# Supplementary Note: Sequence Changes in a Minibinder Against a DUF6911 Family Protein

The target is a DUF6911 family protein from *Pseudomonas*; the sequence used may be one domain of it. The structures and the binding outcomes described here are all computed, and none has been measured.

Target sequence: MVHQPTMEDVKFILNKYSKFDGVASLSISLGPEYGPYEINLYADSGNYLLMLNQYLDNGEHAVRTLSNTSAGTSPVEILGDYYPANFITRDIDIVISCFQEFLNSGDVSSLSE

The site combines two kinds of surface. Target helix residues from Pro5 to Tyr17, joined by Phe99 and Leu103, offer greasy patches (Val10, Phe12, Ile13) beside charged Asp9 and Lys16. Next to them, the target strand from Gly22 to Ile28 presents its backbone. Loop residues, including His3, Phe20, Asp21 and Ser29, line the rim.

The starting binder is an 86-residue minibinder.

Starting design: PNVYIDEENGTLIFELDNGSLLRLRFANDDDDGNRPAAEAFFIDDDDDDDDLFLFKFDRFRLSSGTEVEVYIDEDGDIYFRVLRAQ

Modelled complex:
Amino acid sequence: MVHQPTMEDVKFILNKYSKFDGVASLSISLGPEYGPYEINLYADSGNYLLMLNQYLDNGEHAVRTLSNTSAGTSPVEILGDYYPANFITRDIDIVISCFQEFLNSGDVSSLSE
Amino acid sequence: PNVYIDEENGTLIFELDNGSLLRLRFANDDDDGNRPAAEAFFIDDDDDDDDLFLFKFDRFRLSSGTEVEVYIDEDGDIYFRVLRAQ
């Protein structure tokens, strides 16, 4: 009998993943008509960028990120692109919390436009 | 199984019990001096002859009891072996 991975496995998996560069994506296989449908982690050298993708009521797309005003706006390179430092965290526990909130509720209230 | 590998893109895919999909893509260069230490394993019948040498990076255990081993070759390609729960 095969056991399916659970929500608690996401925490363990992301802790291991934090040592690598790349993209971790969590999505609903049957996405909603509107609202958040996918959270992405872009990881590069211990810098983490979170993007919450959502459909708006009008069918357009919106992306929400961290907004850490204490970090300033100096550019940080993530996988070949540059982002303001205030979108970035180096704390994998923040990332895990966001992924867990998305799994539990379908939204991440701490991320903003 | 609910865990599988897209070898072409180096993607490990987990199908969670609520229908969500967690996809891990790894974007590494061949020069990986900043990565954590890894155990090296030689696996004879894994692939063709250009993958004769794989580094075992880590093994992680899902709450279901399923274990996944992560391997990285010299080209930066990532391999996973899924071990069934007992």

In the starting model, binder strand 3 pairs with the target strand: the backbones of Leu21, Arg23 and Arg25 bond with those of target Ser27, Ser25 and Val23. Binder Phe14, Leu16, Leu22, Leu24 and Leu62 cover the greasy helix surface, Phe26 and Phe57 meet target Phe20, and Asp58 forms a salt bridge with target Lys16. Each variant below is built on the template, meaning the best design so far, and replaces it only if predicted to be better.

## 1. G19E

If Gly19 in the binder becomes glutamate, predicted binding to the target goes down, by a large margin. Gly19 sits in the loop between strands 2 and 3, where its backbone hydrogen-bonds to target Ser29. With Glu19 the model no longer settles on a trustworthy placement, so no replacement contact can be read. A likely reason is that a large, charged side chain is poorly accommodated where glycine has none.

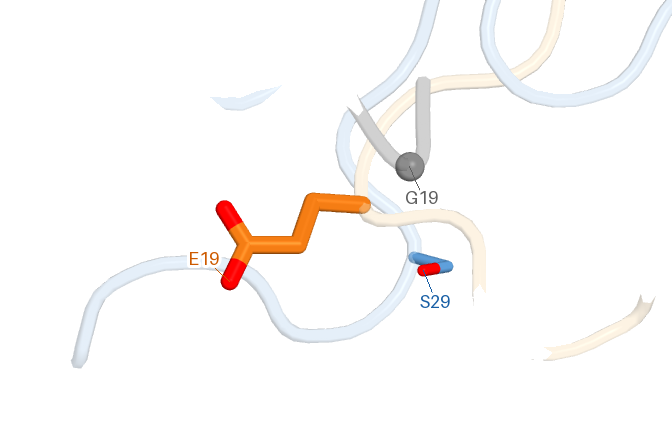
Close-up of G19E near target Ser29, with the old side chain in gray, the new one in orange and the target residue in blue. These views use one predicted model apiece and draw its polar contacts as dashes; the text goes by what most predictions agree on, which may be fewer bonds.

## 2. V3S and F26Y

Predicted scoring of V3S with F26Y against the target places the pair far below the template. In the template, Val3 on strand 1 only grazes target Pro5, while Phe26 on strand 3 lies against target Tyr17 and Phe20. The variant has no dependable bound model. Both changes add a polar hydroxyl to a greasy position, which may weaken the fit, but the pair does not show which one matters.

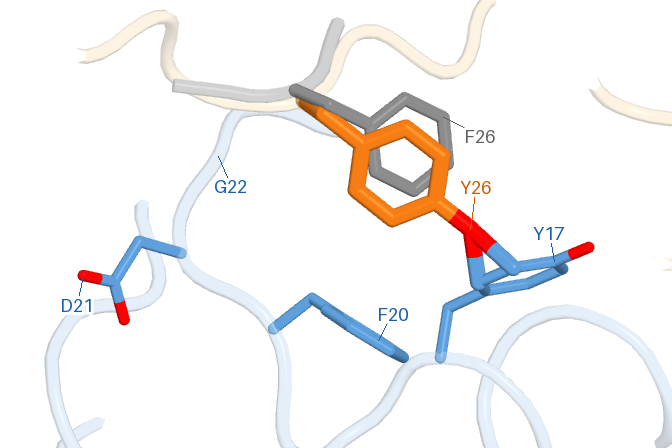
Close-up of F26Y with target Tyr17, Phe20, Asp21 and Gly22.

## 3. V3I and S63N

Summed up in a word, V3I with S63N is predicted to be neutral. Ile3, larger than valine, now makes firm contact with target Pro5. Ser63, in the loop after strand 4, starts with side-chain hydrogen bonds to target Thr6 and Asp9 and a backbone hydrogen bond to Asp9. Asn63 keeps only the backbone bond and rests against target Phe12. The gains and losses may offset each other. The template stays as it is.

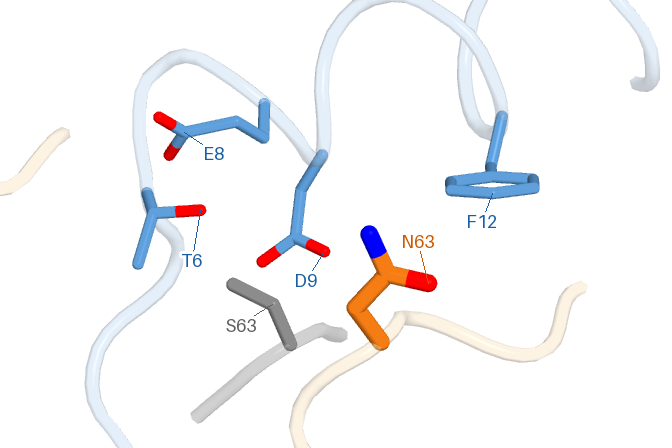
Close-up of S63N with target Thr6, Glu8, Asp9 and Phe12.

## 4. L16H

If Leu16 in the binder becomes histidine, binding is expected to go down sharply. Leu16, on strand 2, covers target Pro5, Val10 and Leu103, and its backbone hydrogen-bonds to target Gln4. His16 yields no reliable complex, so its own contacts are unknown. The probable problem is polarity: histidine is less suited than leucine to a largely greasy patch.

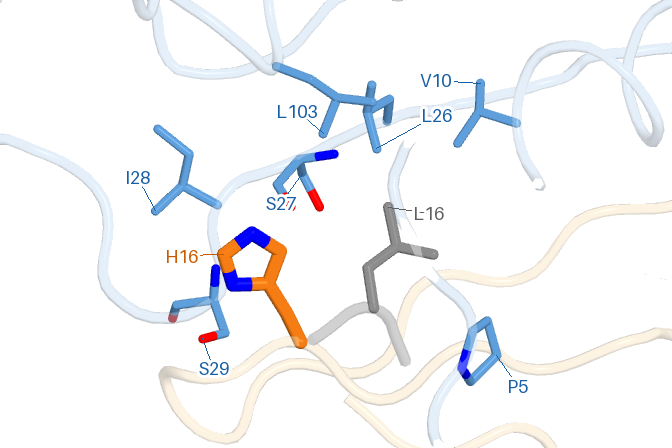
Close-up of L16H, laid onto the earlier design's pose, with target Pro5, Val10, Leu26, Ser27, Ile28, Ser29 and Leu103.

## 5. F60W

Predicted scoring of F60W against the target places it far above the template. Phe60, on strand 4, touches only target Lys16. Trp60 keeps that contact and adds target Phe12, and neighboring Leu62 also gains contact with Phe12. The larger aromatic surface of tryptophan plausibly suits this spot, where a greasy ring lies close to a lysine. F60W is carried forward and becomes the new template.

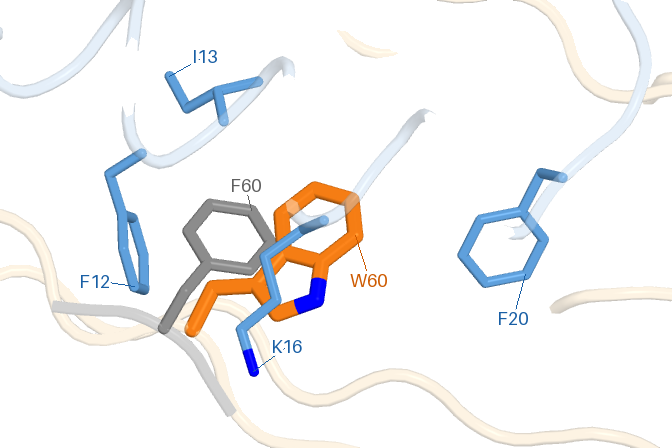
Close-up of F60W with target Phe12, Ile13, Lys16 and Phe20.

## 6. D17E

In a word, D17E is predicted to be neutral. Asp17, on strand 2, touches target Gln4 and shares a backbone-to-backbone hydrogen bond with target Pro5. Glu17 keeps the backbone bond but exchanges Gln4 for target Thr6. The negative charge is unchanged and one modest contact replaces another, which fits a level result. The F60W design remains the template.

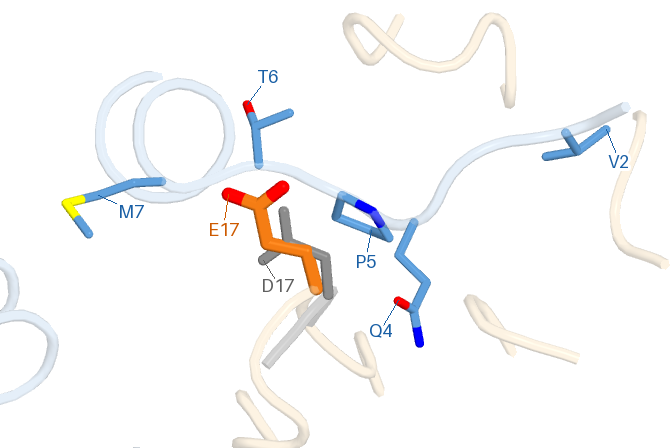
Close-up of D17E with target Val2, Gln4, Pro5, Thr6 and Met7.

## 7. N18H and L62Y

If Asn18 becomes histidine and Leu62 becomes tyrosine in this binder, predicted binding goes down by a large margin. Asn18, in the loop after strand 2, only brushes target Leu103. Leu62, on strand 4, is more engaged, lying against target Asp9, Phe12 and Ile13. The model finds no convincing placement for the variant. Tyrosine's extra bulk and hydroxyl may fit poorly between Phe12 and Ile13, though N18H could also contribute.

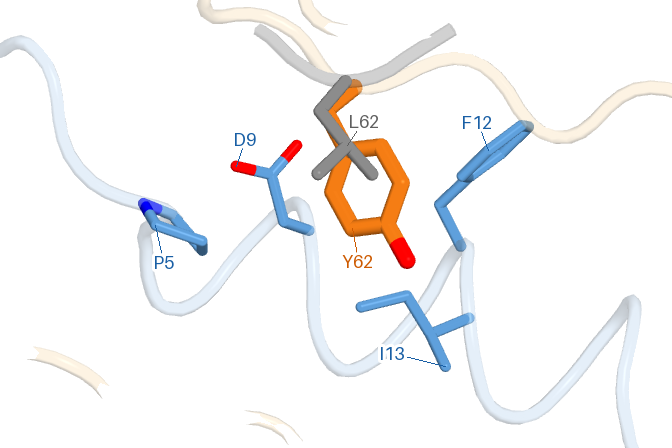
Close-up of L62Y, laid onto the earlier design's pose, with target Pro5, Asp9, Phe12 and Ile13.

## 8. L16W and R23H

Predicted scoring of L16W with R23H against the target places the pair level with the template. Trp16 leaves target Val10 and Leu103 for His3, Gln4 and Pro5, and the backbone bond to Gln4 is lost. On strand 3, His23 keeps the backbone pairing with target Ser25 but loses arginine's hydrogen bond to Ser27 and salt bridge with Glu38. The whole binder shifts: Asp17 gains hydrogen bonds and packing at His3, while Asn2 loses its contacts with His3, Gln4 and Pro5. The level result therefore describes a rearranged interface, not a simple swap of side chains.

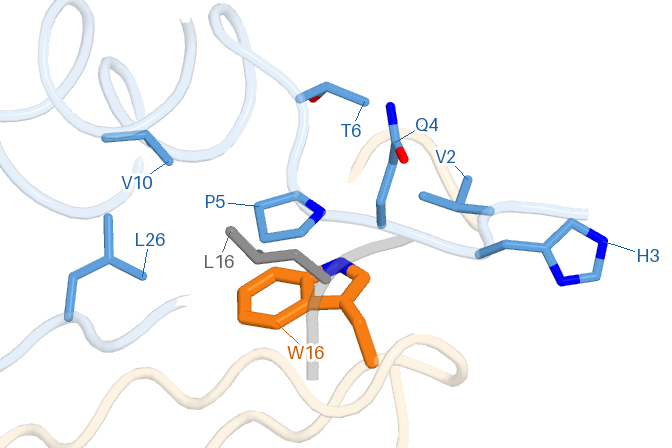
Close-up of L16W with target Val2, His3, Gln4, Pro5, Thr6, Val10 and Leu26.

## 9. F26M and R59N

The word for F26M with R59N is worse, and the predicted drop is large. Met26 still touches target Tyr17 and Phe20, as Phe26 does. Asn59, on strand 4, gains a backbone-to-backbone hydrogen bond with target His3, where Arg59 only skims Lys16. Elsewhere, Asp58 loses its salt bridge with target Lys16, Trp60 loses Phe12, and Asn2 loses Gln4. The missing charge pair and aromatic contact offer a plausible reason, but the two changes are not separated.

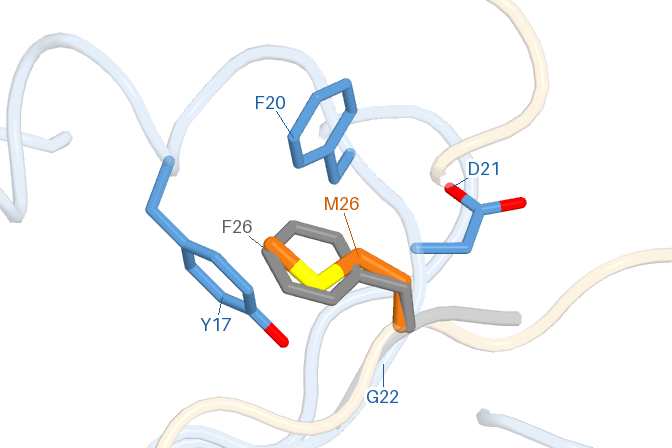
Close-up of F26M with target Tyr17, Phe20, Asp21 and Gly22.

## 10. R25K

If Arg25 in the binder becomes lysine, predicted binding stays put. Arg25, on strand 3, contacts the target through its backbone, pairing with target Val23 and hydrogen-bonding to Tyr17. Lys25 keeps both bonds. At the rim, the side-chain hydrogen bond to the backbone of target His3 passes from binder Asn2 to Ser64. Since the positive charge and the backbone contacts are both preserved, a level result is unsurprising.

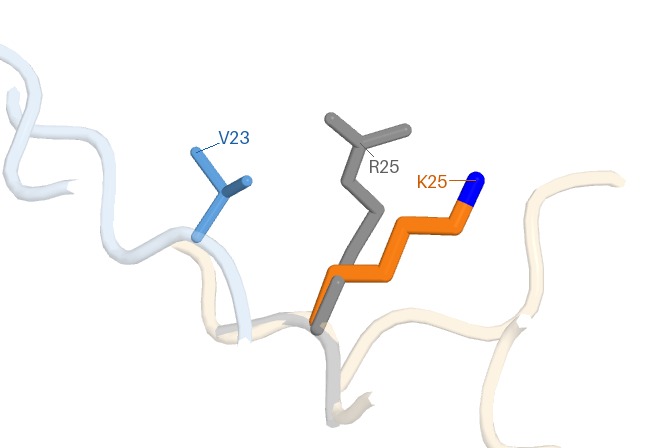
Close-up of R25K with target Val23.

## 11. D17E and L62P

Predicted scoring of D17E with L62P against the target places the pair far below the template. Asp17 touches target Gln4 and pairs with the backbone of Pro5, while Leu62 covers Asp9, Phe12 and Ile13. No believable bound model emerges. D17E alone is level on this same template, so suspicion falls on L62P: proline generally fits poorly within a strand and is smaller than leucine.

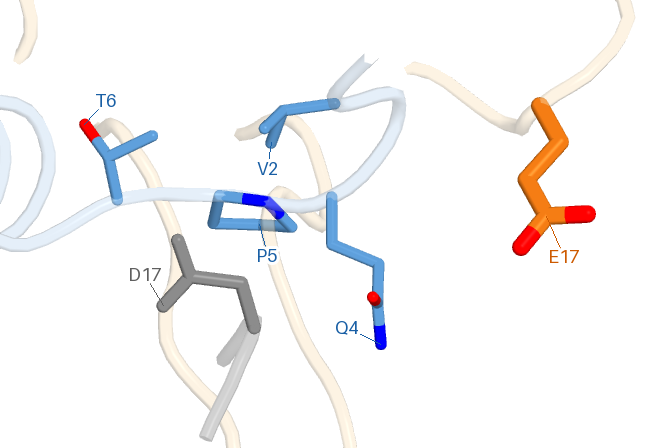
Close-up of D17E, laid onto the earlier design's pose, with target Val2, Gln4, Pro5 and Thr6.

## 12. E15D and D17E

In a word, E15D with D17E is predicted to be better, by a plain margin. Glu15, on strand 2, only skims target Gln4 and Pro5, and Asp15 has no lasting contact. Glu17 gives up Gln4 and the backbone pairing with Pro5, but packs against target Val2 and Thr6. Its side chain also hydrogen-bonds to the backbone of His3 and to the side chains of His3 and Thr6. Pro1 gains Asp9, while Asn2 loses His3, Gln4 and Pro5. The new polar contacts may explain the gain, but D17E alone is level and E15D is not tested alone, so the credit belongs to the pair. Both changes are carried forward with F60W in the new template.

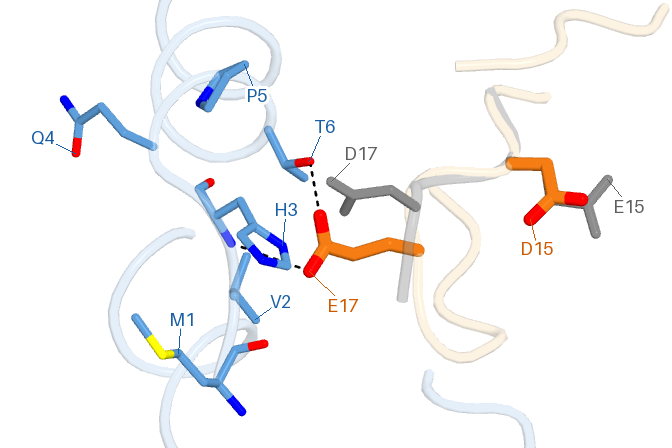
Close-up of D17E and E15D with target Met1, Val2, His3, Gln4, Pro5 and Thr6.

## 13. F14L and D29K

If Phe14 becomes leucine and Asp29 becomes lysine in this binder, predicted binding goes down by a large margin. Phe14, on strand 2, lies against target Ile13; Leu14 touches both Ile13 and Pro5. Residue 29, in a loop, has no steady target contact before or after. Glu17 loses Val2 and its bond to the His3 backbone, and Pro1 loses Asp9, while Asn2 gains Gln4 and both Val3 and Leu16 gain Pro5. These mixed shifts do not clearly account for so large a drop.

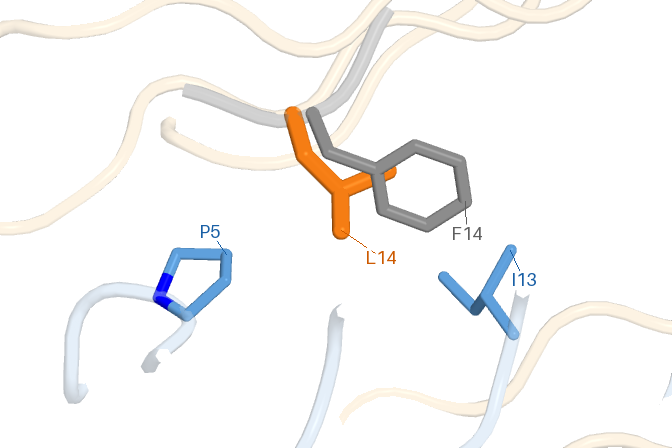
Close-up of F14L with target Pro5 and Ile13.

## 14. R25K and R84Q

Predicted scoring of R25K with R84Q against the target places the pair level with the template. Lys25 again keeps the backbone bonds to target Tyr17 and Val23, and residue 84, in a loop near the end of the chain, has no steady contact in either form. Pro1 and Glu17 lose the same contacts as in the previous variant, yet the prediction holds. Those losses alone are therefore unlikely to explain the earlier drop.

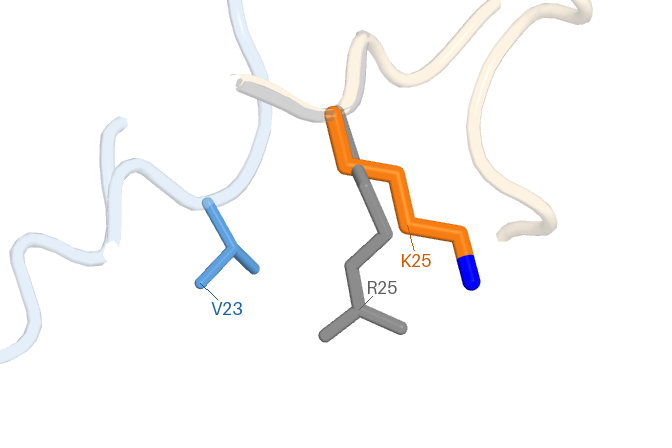
Close-up of R25K, from the variant that also carries R84Q, with target Val23.

## 15. F14L and R25K

In a word, F14L with R25K is predicted to be worse, and by a large margin. Leu14 touches target Pro5 and Ile13, and Lys25 keeps its usual backbone bonds. The changes at Pro1, Asn2, Val3, Leu16 and Glu17 match those seen with F14L and D29K. Because R25K is level by itself and alongside R84Q, F14L is the likelier cause.

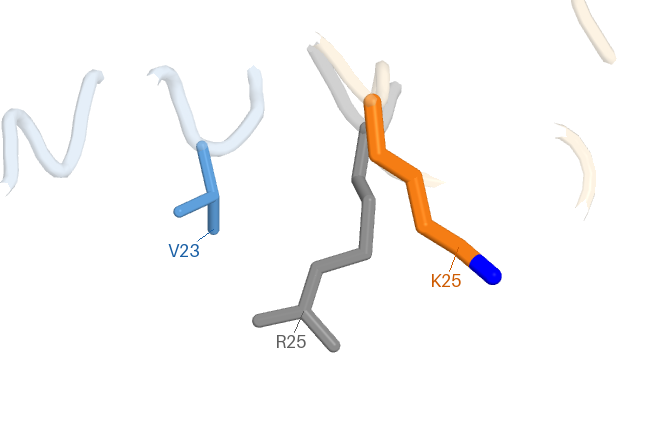
Close-up of R25K, from the variant that also carries F14L, with target Val23.

## 16. F26I

If Phe26 in the binder becomes isoleucine, binding is predicted to stay put. Ile26 still lies against target Tyr17 and Phe20, and nearby Trp60 gains contact with Phe20. A greasy side chain seems to be enough here, even without an aromatic ring. The template is unchanged.

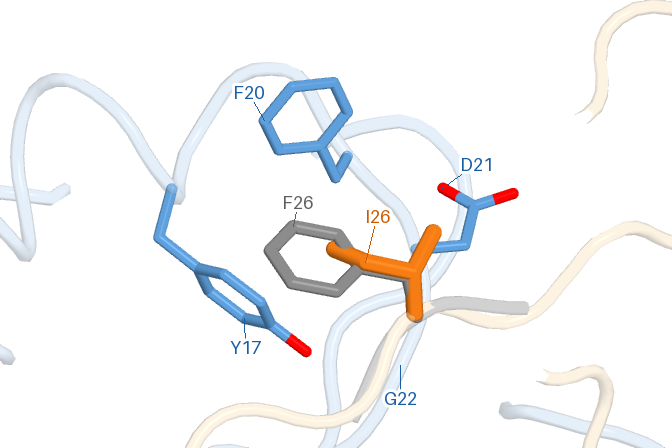
Close-up of F26I with target Tyr17, Phe20, Asp21 and Gly22.

## 17. F14L

Predicted scoring of F14L against the target places it far below the template. Here the change stands alone, so the drop belongs to it. Leu14 keeps target Ile13 and even adds Pro5, while Asn2 gains Gln4 and a hydrogen bond to the His3 backbone. Pro1 and Glu17 lose the contacts noted before. The contact pattern does not explain the size of the drop; the loss of phenylalanine's larger aromatic surface is a tentative reason.

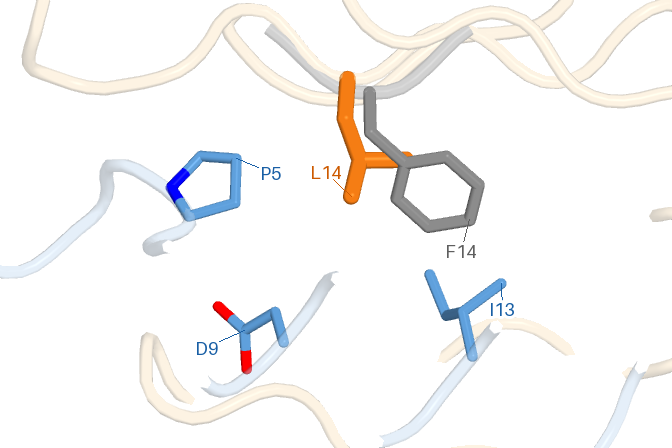
Close-up of F14L with target Pro5, Asp9 and Ile13.

## 18. L62K

In a word, L62K is predicted to be worse, again by a large margin. In the template, Leu62 lies against target Phe12 and Ile13. Lys62 leaves the model without a trustworthy placement. Putting a positive charge against two greasy residues is the probable difficulty.

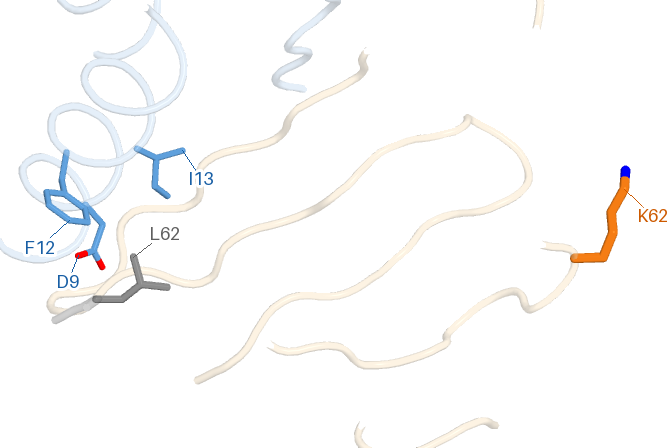
Close-up of L62K, laid onto the earlier design's pose, with target Asp9, Phe12 and Ile13.

## 19. L24A and R61E

If Leu24 becomes alanine and Arg61 becomes glutamate in this binder, predicted binding goes down by a large margin. Leu24, on strand 3, fills the space beside target Ile13, Tyr17 and Ala24; Ala24 in the binder only grazes them. Residue 61, on strand 4, merely brushes target Phe12 in either form. New contacts from Leu22, Phe26 and Trp60 do not rescue the prediction. Lost greasy surface at position 24 is a reasonable explanation, though the charge reversal at 61 is not ruled out.

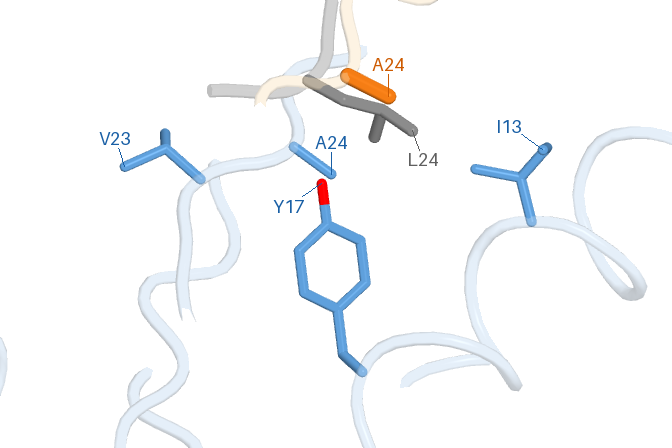
Close-up of L24A with target Ile13, Tyr17, Val23 and Ala24.

## Final design

The best design overall is the start with E15D, D17E and F60W, predicted to be far better than the starting binder.

Final design: PNVYIDEENGTLIFDLENGSLLRLRFANDDDDGNRPAAEAFFIDDDDDDDDLFLFKFDRWRLSSGTEVEVYIDEDGDIYFRVLRAQ

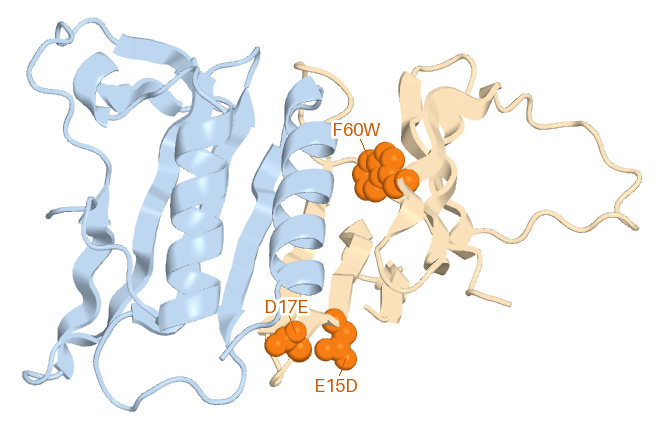
The whole final complex, with the target in pale blue, the binder in pale orange and the side chains that differ from the start as orange spheres.

## What this target wants from a binder

The predictions favor a binder that pairs a strand with target residues 23 to 27 and covers the neighboring helix with greasy side chains. Backbone bonds from Leu21, Arg23 and Arg25 carry the pairing. Position 25 accepts arginine or lysine, consistent with its contacts running through the backbone.

Against the helix, position 14 favors phenylalanine; leucine alone is predicted to be far worse. Position 62 favors leucine. Lysine fails there by itself, and tyrosine and proline fail in combinations. Position 24 also appears to need leucine's bulk, although alanine is tested only alongside R61E. Position 60 favors tryptophan, which reaches both Phe12 and Lys16. Position 16 should avoid histidine; tryptophan is tolerated only together with R23H, in a shifted pose.

Position 26 needs a greasy side chain facing Tyr17 and Phe20. Isoleucine matches phenylalanine, while the poor results with tyrosine and methionine come from paired changes and remain uncertain.

At the rim, glutamate at 17 can reach His3 and Thr6, but its predicted benefit appears only with aspartate at 15. Asp58 offers a fitting negative partner for Lys16. Glycine at 19 is best kept, at least in preference to glutamate. Above all, the predictions advise against placing charge or added polarity where the binder meets the greasy helix surface.